Designing an antibody Fv against a bacterial acyltransferase

The target is an acyltransferase from the Terrabacteria group, possibly just one domain of it. The site is a patch of loops and strands where prolines and valines lie among charged residues.

Target sequence: MWSLPTITGQGDVAARLRVGPICRFNVGCFLNLGSSITIGRHVGFGQQVMLLTETHAIGPADYRSGQLTPKPVVIGDGCWIGARATILPGVTIGPGSVVAAGAVVTKDVPPNTLVGGVPARVLRPLPTESGARKAESAPRSPLHEAQP

Starting Fv: VH: DVQLQESGPSLVKPSQTLSLTCSVTGDSVADDAWSWIRKFPGNRLEYMGYVLEGGDTVYNPSLKSRISITRDTSKNQYYLDLNSVTTEDTATYYCANWNGAYWGQGTLVTVSA VL: DIVLTQSPATLSVTPGNSVSLSCRASQSISRDLHWYQQKSHESPRLLIKYVHIRESGIPSRFSGSGSGTDFTLSINSVETEDFGMYFCQQSRRDPFTFGGGTKLEIK

Predicted starting complex, target first:
Amino acid sequence: MWSLPTITGQGDVAARLRVGPICRFNVGCFLNLGSSITIGRHVGFGQQVMLLTETHAIGPADYRSGQLTPKPVVIGDGCWIGARATILPGVTIGPGSVVAAGAVVTKDVPPNTLVGGVPARVLRPLPTESGARKAESAPRSPLHEAQP
Amino acid sequence: DVQLQESGPSLVKPSQTLSLTCSVTGDSVADDAWSWIRKFPGNRLEYMGYVLEGGDTVYNPSLKSRISITRDTSKNQYYLDLNSVTTEDTATYYCANWNGAYWGQGTLVTVSA
Amino acid sequence: DIVLTQSPATLSVTPGNSVSLSCRASQSISRDLHWYQQKSHESPRLLIKYVHIRESGIPSRFSGSGSGTDFTLSINSVETEDFGMYFCQQSRRDPFTFGGGTKLEIK
Repeated sequence: MWSLPTITGQGDVAARLRVGPICRFNVGCFLNLGSSITIGRHVGFGQQVMLLTETHAIGPADYRSGQLTPKPVVIGDGCWIGARATILPGVTIGPGSVVAAGAVVTKDVPPNTLVGGVPARVLRPLPTESGARKAESAPRSPLHEAQP
Repeated sequence: DVQLQESGPSLVKPSQTLSLTCSVTGDSVADDAWSWIRKFPGNRLEYMGYVLEGGDTVYNPSLKSRISITRDTSKNQYYLDLNSVTTEDTATYYCANWNGAYWGQGTLVTVSA
Repeated sequence: DIVLTQSPATLSVTPGNSVSLSCRASQSISRDLHWYQQKSHESPRLLIKYVHIRESGIPSRFSGSGSGTDFTLSINSVETEDFGMYFCQQSRRDPFTFGGGTKLEIK
């Protein structure tokens, strides 16, 4: 089931949104266009995904929501953004990555990477045609650590 | 402020292992993906690889059998080991986070008999 | 590997004038193209990510354009601190690769 996302923001919001071909938005997606959102091709969004481009600086104790701070969001080609994921202002998600359902993404995601959780963490790399990805080696040996 | 600092030998003999350390301050090594990048004489840059925050690595295939990138989160450091070096590995080596927002100052490593 | 070809190799400009630097990819990299500046004796500095998004603290005189295989970094009204090397880098496919660089120098 697909529907148009809810769009917010002031001024010429259409100028701040770019969506590549063959993207799919499930019901209830929300795009906050206080800054730009760039979405690549073949991106799939689950239900109720939120893309946020505005936050506030943390103010003093008597008024925490301080200066409004717009920051752009980028979603690379081929990404799959799971249902109810939230993408925070200023985040770039590299191509071919997957955001697990319910995740809150607070920092940039490398390409071909599965992230999940609150805050989102790397869960594992995803396969590519090159096959260059592998698990980290054993911890550095004591002999290696003894160098100056 | 996030700061990165490379350390290690400036001269390595052919066939030895080049071992470098990147010390990170202002951020936790556990909370980002971290890379090694080198610049050869003549201004050619090569992205050597990176380690993801879960510990998995992505290596340049031209180096895959020789390269290891590891971390010690308790020391807030990550490391480059490059085995079996030749004079063609002479370069300035940089540590950086994976998307290039933060860089160390670079360290020149010369491979010479 | 994806080859990035930068042109020209050297670009001489009088401060105050505008310039454009070219980066061409050997195959489509969509919009996964980034620009770095490196001055003498300094580390690379990220200027622009994903073709057109300026990194925090980068002056608005820097802008980028393009998609697919042809990309441009534009510097409007070049200032004396802008002289140095400029590199493009792709993050579309492993391994990530850099272009050969363009040297921007005073005319």

Every structure and outcome here is computed, and none has been tested by experiment. Numbering is sequential along each chain. Binder residues are marked VH or VL, and unmarked residues belong to the target. Each variant is made from, and compared with, the baseline: the best design so far.

1. What does VH Trp98His do in CDR-H3? Prediction: a large loss. The tryptophan lies against target Asp108, Val109, Pro110 and Pro111, whereas histidine yields no reliable pose. Its smaller, more polar ring probably covers this stretch poorly.

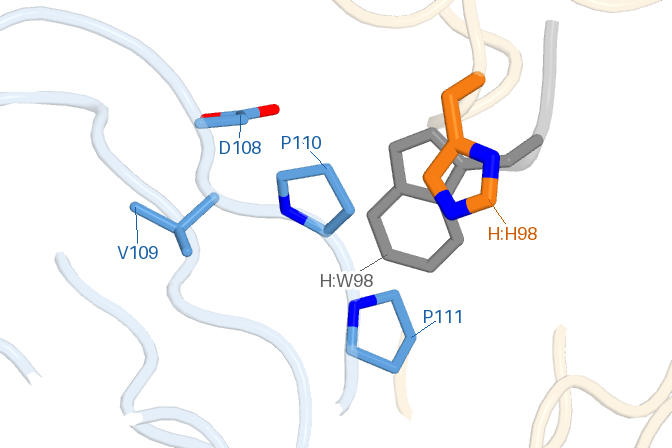
VH Trp98His beside target Asp108 to Pro111, with the old side chain gray, the new one orange and target residues blue. Only one of the repeated predictions is pictured each time, with dashes for its possible hydrogen bonds; the discussion ignores those that don't recur across predictions.

2. How does VH Glu53Tyr, in CDR-H2, fare? Prediction: it is far less likely to bind, by the model. Glutamate forms a salt bridge with Lys107, hydrogen-bonds to the Val122 backbone and rests against Arg121 and Val122. Tyrosine leaves the placement uncertain, perhaps because a bulky neutral ring cannot reproduce this polar fit.

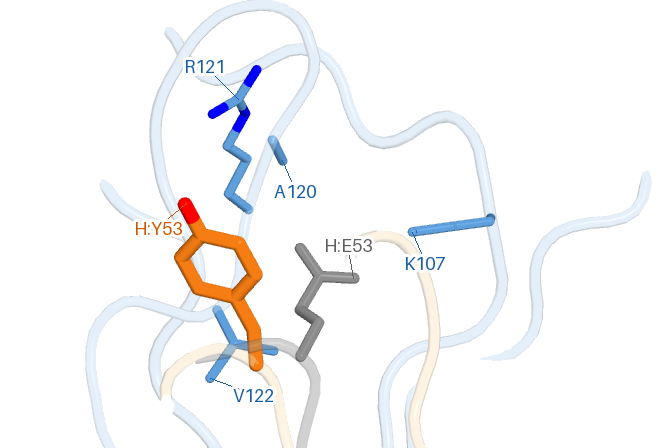
VH Glu53Tyr overlaid on the baseline pose, near target Lys107, Arg121 and Val122.

3. What about VH Trp98Arg? Prediction: it is severely damaging. No dependable complex emerges. Arginine could in principle pair with Asp108, but a flexible, charged chain seems a poor substitute for a broad ring against Val109 and the prolines.

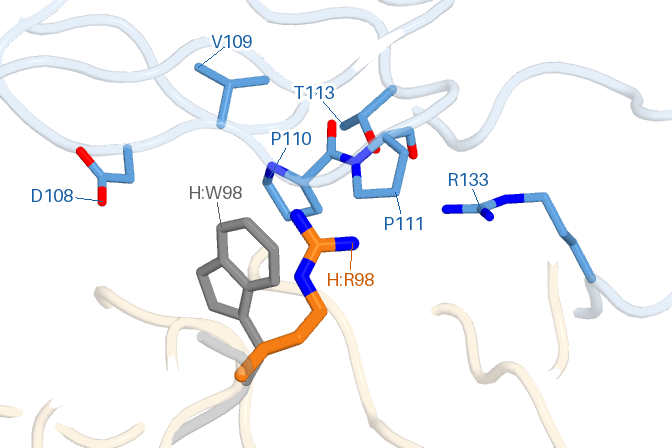
VH Trp98Arg overlaid on the baseline pose, near target Asp108 to Pro111.

4. What happens with VH Leu52Tyr + VH Trp98Ser, in CDR-H2 and CDR-H3? Prediction: a large loss, with no trustworthy pose. Leucine sits against Pro110, Val122 and Pro125. Tyrosine adds bulk there while serine removes the tryptophan ring, and either change could be responsible.

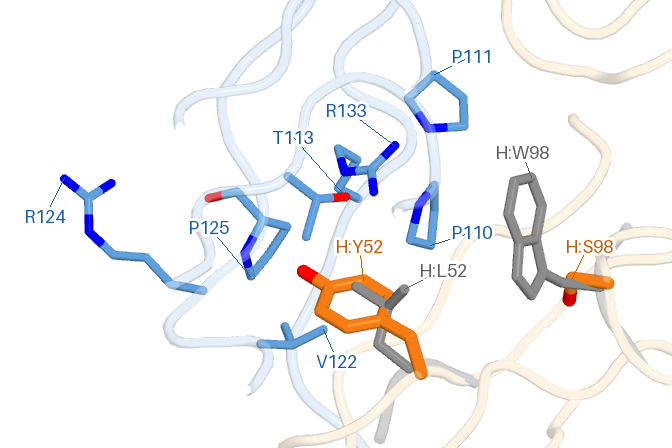
VH Leu52Tyr + VH Trp98Ser overlaid on the baseline pose, near target Pro110, Pro111, Val122 and Pro125.

5. How does VL Arg92Tyr affect CDR-L3? Prediction: a gain, making this variant the baseline. Arginine lies against Asp77 and forms a salt bridge with it. Tyrosine hydrogen-bonds to Asp77 and packs against both it and Pro95. Pairing a polar tip with a ring suited to proline plausibly explains the gain, although VL Arg31 no longer rests on Arg18, nor VL Lys49 on Thr92.

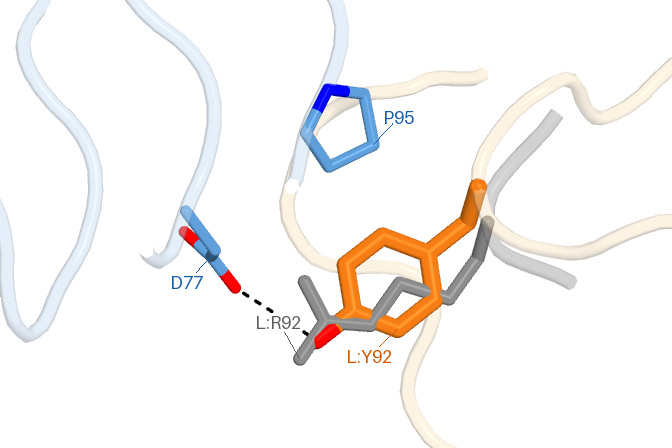
VL Arg92Tyr with target Asp77 and Pro95.

6. What follows from VH Leu52Trp alone? Prediction: the variant is much less likely to bind, by the model. Leucine's fit against Pro110, Val122 and Pro125 gives way to an uncertain pose. Tryptophan is also hydrophobic, so size or shape is the likelier problem.

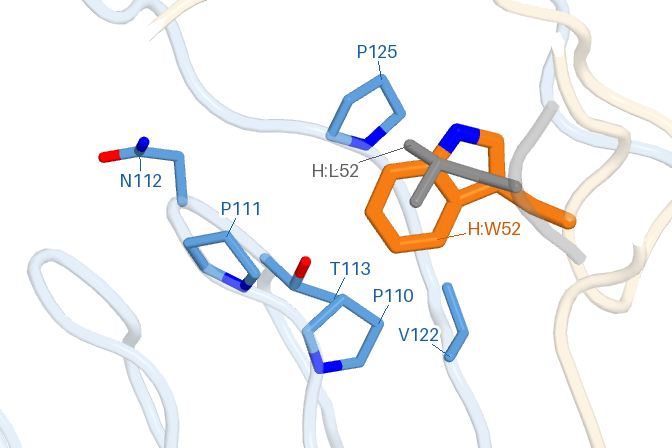
VH Leu52Trp near target Pro110, Val122 and Pro125.

7. What does VH Tyr50Thr + VH Glu53Tyr do in CDR-H2? Prediction: the pair is highly damaging. VH Tyr50 only grazes Pro110 and Pro111, while VH Glu53 engages Lys107 and Val122. The variant has no reliable placement. VH Glu53Tyr has the same effect alone, so little can be inferred about the threonine.

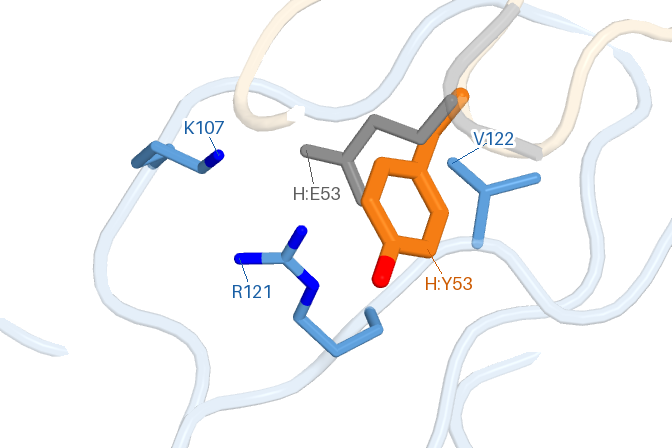
VH Glu53Tyr overlaid on the baseline pose, near target Lys107, Arg121 and Val122.

8. And VH Leu52Lys + VL Tyr50Leu, in CDR-H2 and CDR-L2? Prediction: a large loss, with the pose unresolved. Lysine brings charge to the nonpolar Pro110, Val122 and Pro125, and leucine replaces a ring lying on Val74 and Thr92. Their effects cannot be separated here.

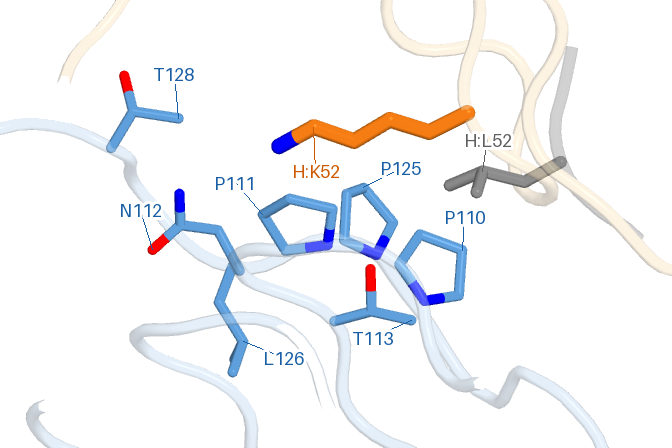
VH Leu52Lys near target Pro110, Thr113 and Pro125.

9. What comes of VH Asp56Pro + VL Tyr50Asn, in those same loops? Prediction: the pair is advantageous and joins the baseline. Proline keeps aspartate's contact with Pro125, while asparagine only brushes Val74 and Thr92, where tyrosine packs. Proline may stiffen its loop and suit a nonpolar neighbour, but neither replacement can be credited alone.

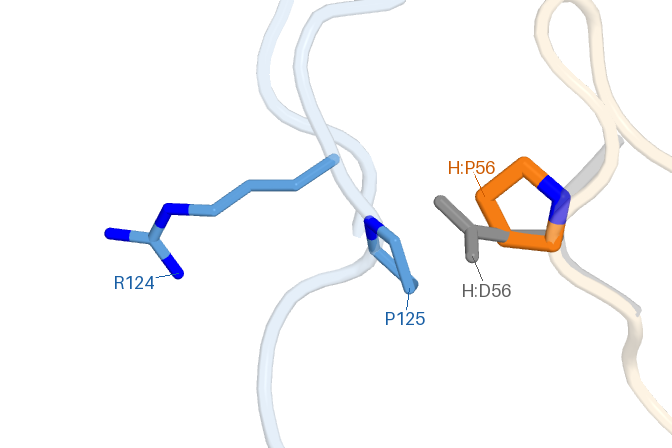
VH Asp56Pro near target Arg124 and Pro125.

10. Where does VL Asn50Leu lead? Prediction: to a large loss. Leucine restores packing on Val74 and Thr92, and VL Arg31 now reaches Thr38. These contacts do not explain the result, a reminder that added packing need not improve a design.

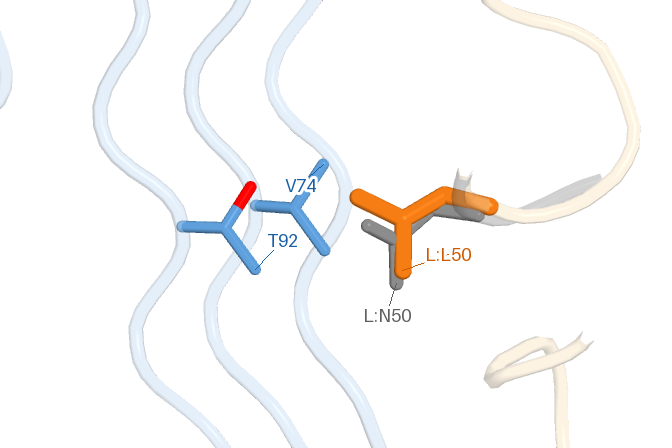
VL Asn50Leu with target Val74 and Thr92.

11. What does the framework replacement VL Lys49His do? Prediction: binding becomes far less likely, by the model. Lysine forms a salt bridge with Asp108, and with histidine no convincing pose is found. Shorter and mostly uncharged, histidine probably cannot maintain that pairing.

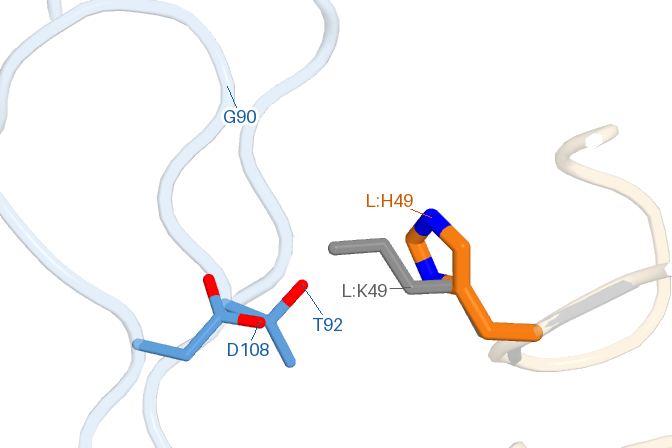
VL Lys49His overlaid on the baseline pose, near target Thr92 and Asp108.

12. How does VH Pro56Phe compare? Prediction: it is tolerated, with essentially no change, so proline stays. Phenylalanine keeps the Pro125 contact and also reaches Arg124 and Pro139 as the pose shifts. The position appears to accept quite different shapes without rewarding extra bulk.

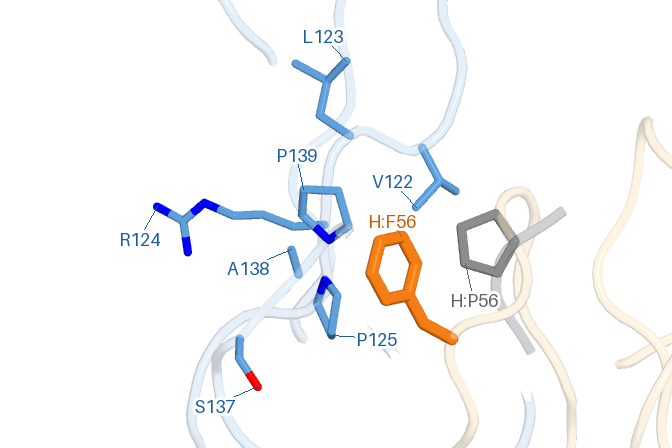
VH Pro56Phe near target Arg124, Pro125 and Pro139.

13. What results from VH Leu52Phe + VL Tyr92Leu? Prediction: a large loss. Phenylalanine adds Val122 and Arg133 to the Pro110 and Pro125 contacts that leucine now makes. VL Leu92 keeps Pro95 but gives up the hydrogen bond and packing with Asp77. Meanwhile, Lys107 switches its salt bridge from VH Glu53 to VH Asp27, and VH Tyr59 meets Lys134. Crowding in VH or the lost Asp77 bond could be the cause.

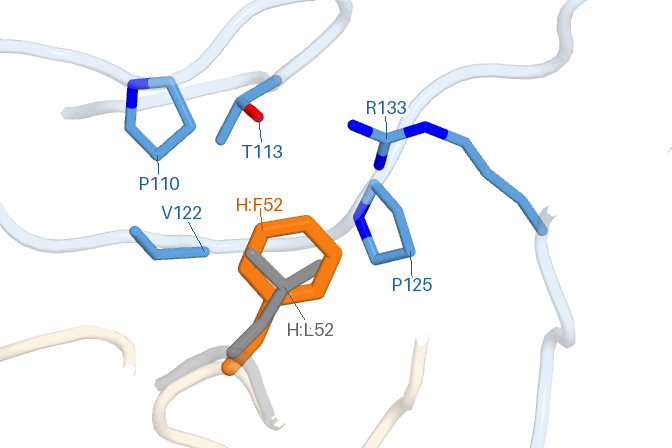
VH Leu52Phe with the baseline binder overlaid on the new pose, near target Pro110, Val122, Pro125 and Arg133.

14. What about VH Glu53Gln + VL Ser30Lys, in CDR-H2 and CDR-L1? Prediction: together they are severely damaging, leaving no dependable pose. Glutamine removes the charge that pairs with Lys107, and lysine displaces a small hydrogen-bond partner of Asp77. Either may matter, though lysine's complementary charge evidently does not rescue the pair.

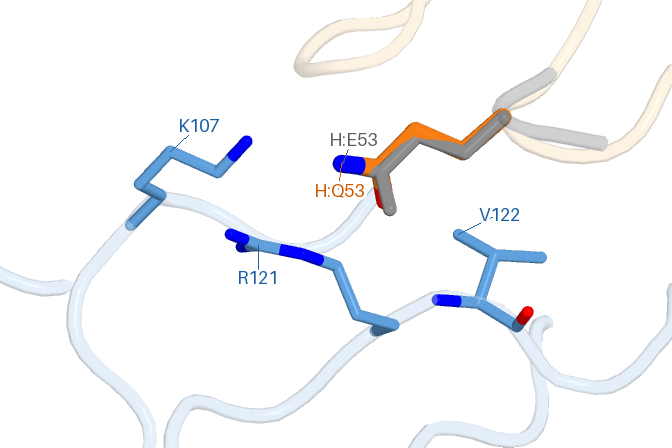
VH Glu53Gln overlaid on the baseline pose, near target Lys107, Arg121 and Val122.

15. How does VL Tyr92Asp fare? Prediction: a large loss. Tyrosine's hydrogen bond to Asp77 disappears, along with its packing on Asp77 and Pro95. Aspartate instead puts a negative charge close to Asp77, so repulsion probably compounds the lost contacts.

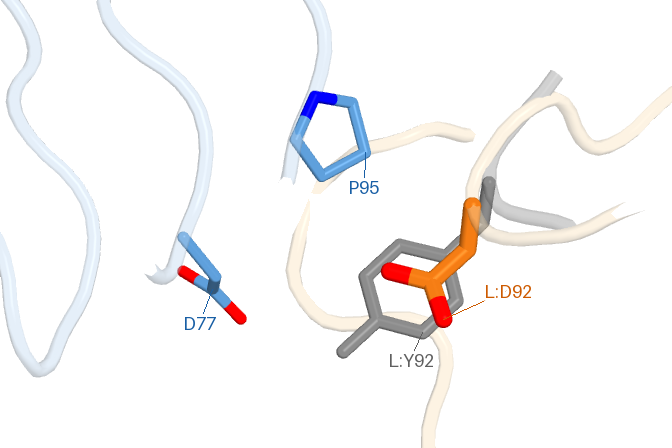
VL Tyr92Asp with target Asp77 and Pro95.

16. What does VH Asp31Leu do in CDR-H1? Prediction: it is about as likely to bind as the baseline, by the model, and is not kept. The hydrogen bond to Lys107 survives, as suits a backbone interaction. Leucine adds packing on Arg121, while VH Glu53 loses its salt bridge. These changes may offset each other, and the bridge itself appears dispensable here.

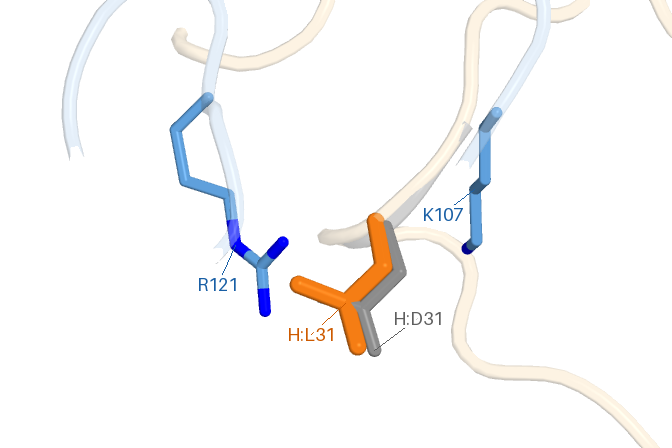
VH Asp31Leu with the baseline binder overlaid on the new pose, near target Lys107 and Arg121.

17. What is the effect of VH Asp32Gly, in the same loop? Prediction: a loss. Aspartate makes only glancing contact with Lys107, and glycine has no steady partner. Yet VH Asp31 loses its hydrogen bond to Lys107, and VH Glu53 loses its salt bridge and its bond to the Val122 backbone, while gaining contact with Arg121. Glycine may loosen the loop and unsettle its neighbours.

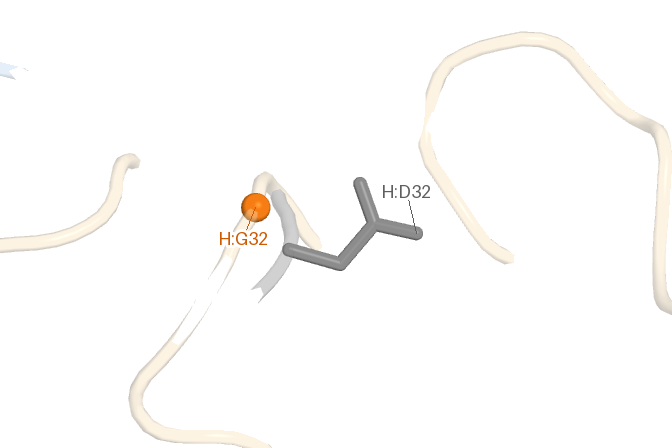
VH Asp32Gly with the baseline binder overlaid on the new pose, and no target residue near enough to draw.

The best design overall is variant 9, carrying VH Asp56Pro + VL Tyr50Asn + VL Arg92Tyr. It is a predicted gain over the start, with a confidently modelled interface.

Final Fv: VH: DVQLQESGPSLVKPSQTLSLTCSVTGDSVADDAWSWIRKFPGNRLEYMGYVLEGGPTVYNPSLKSRISITRDTSKNQYYLDLNSVTTEDTATYYCANWNGAYWGQGTLVTVSA VL: DIVLTQSPATLSVTPGNSVSLSCRASQSISRDLHWYQQKSHESPRLLIKNVHIRESGIPSRFSGSGSGTDFTLSINSVETEDFGMYFCQQSYRDPFTFGGGTKLEIK

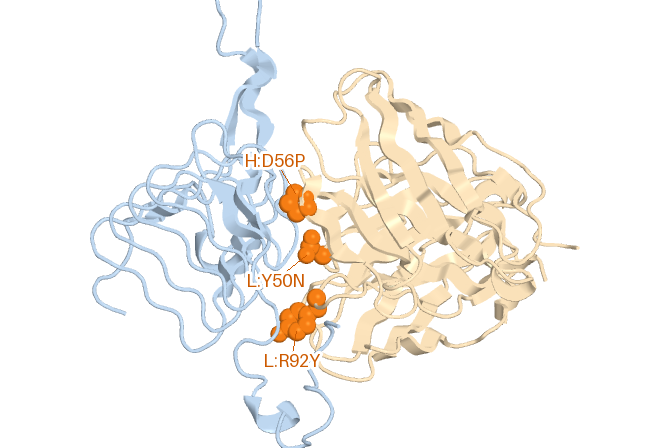
The final complex, with the target pale blue, the binder pale orange and side chains that differ from the start as orange spheres.

What does this target want from a binder? The predictions favor a broad aromatic ring, VH Trp98, across Asp108 to Pro111, and a compact hydrophobic side chain, VH Leu52, against Pro110 and Pro125. Around these they favor VH Glu53 facing Lys107 and the Val122 backbone, a positive VL Lys49 facing Asp108, and VL Tyr92, whose ring meets Pro95 while it hydrogen-bonds to Asp77. VH Asp32 seems to help indirectly. Proline or phenylalanine serves at VH 56, and aspartate or leucine at VH 31.

The predictions argue against smaller or charged substitutes at VH 98, bulky rings at VH 52 and VH 53, glycine at VH 32, histidine at VL 49, leucine in place of VL Asn50, and a negative charge beside target Asp77.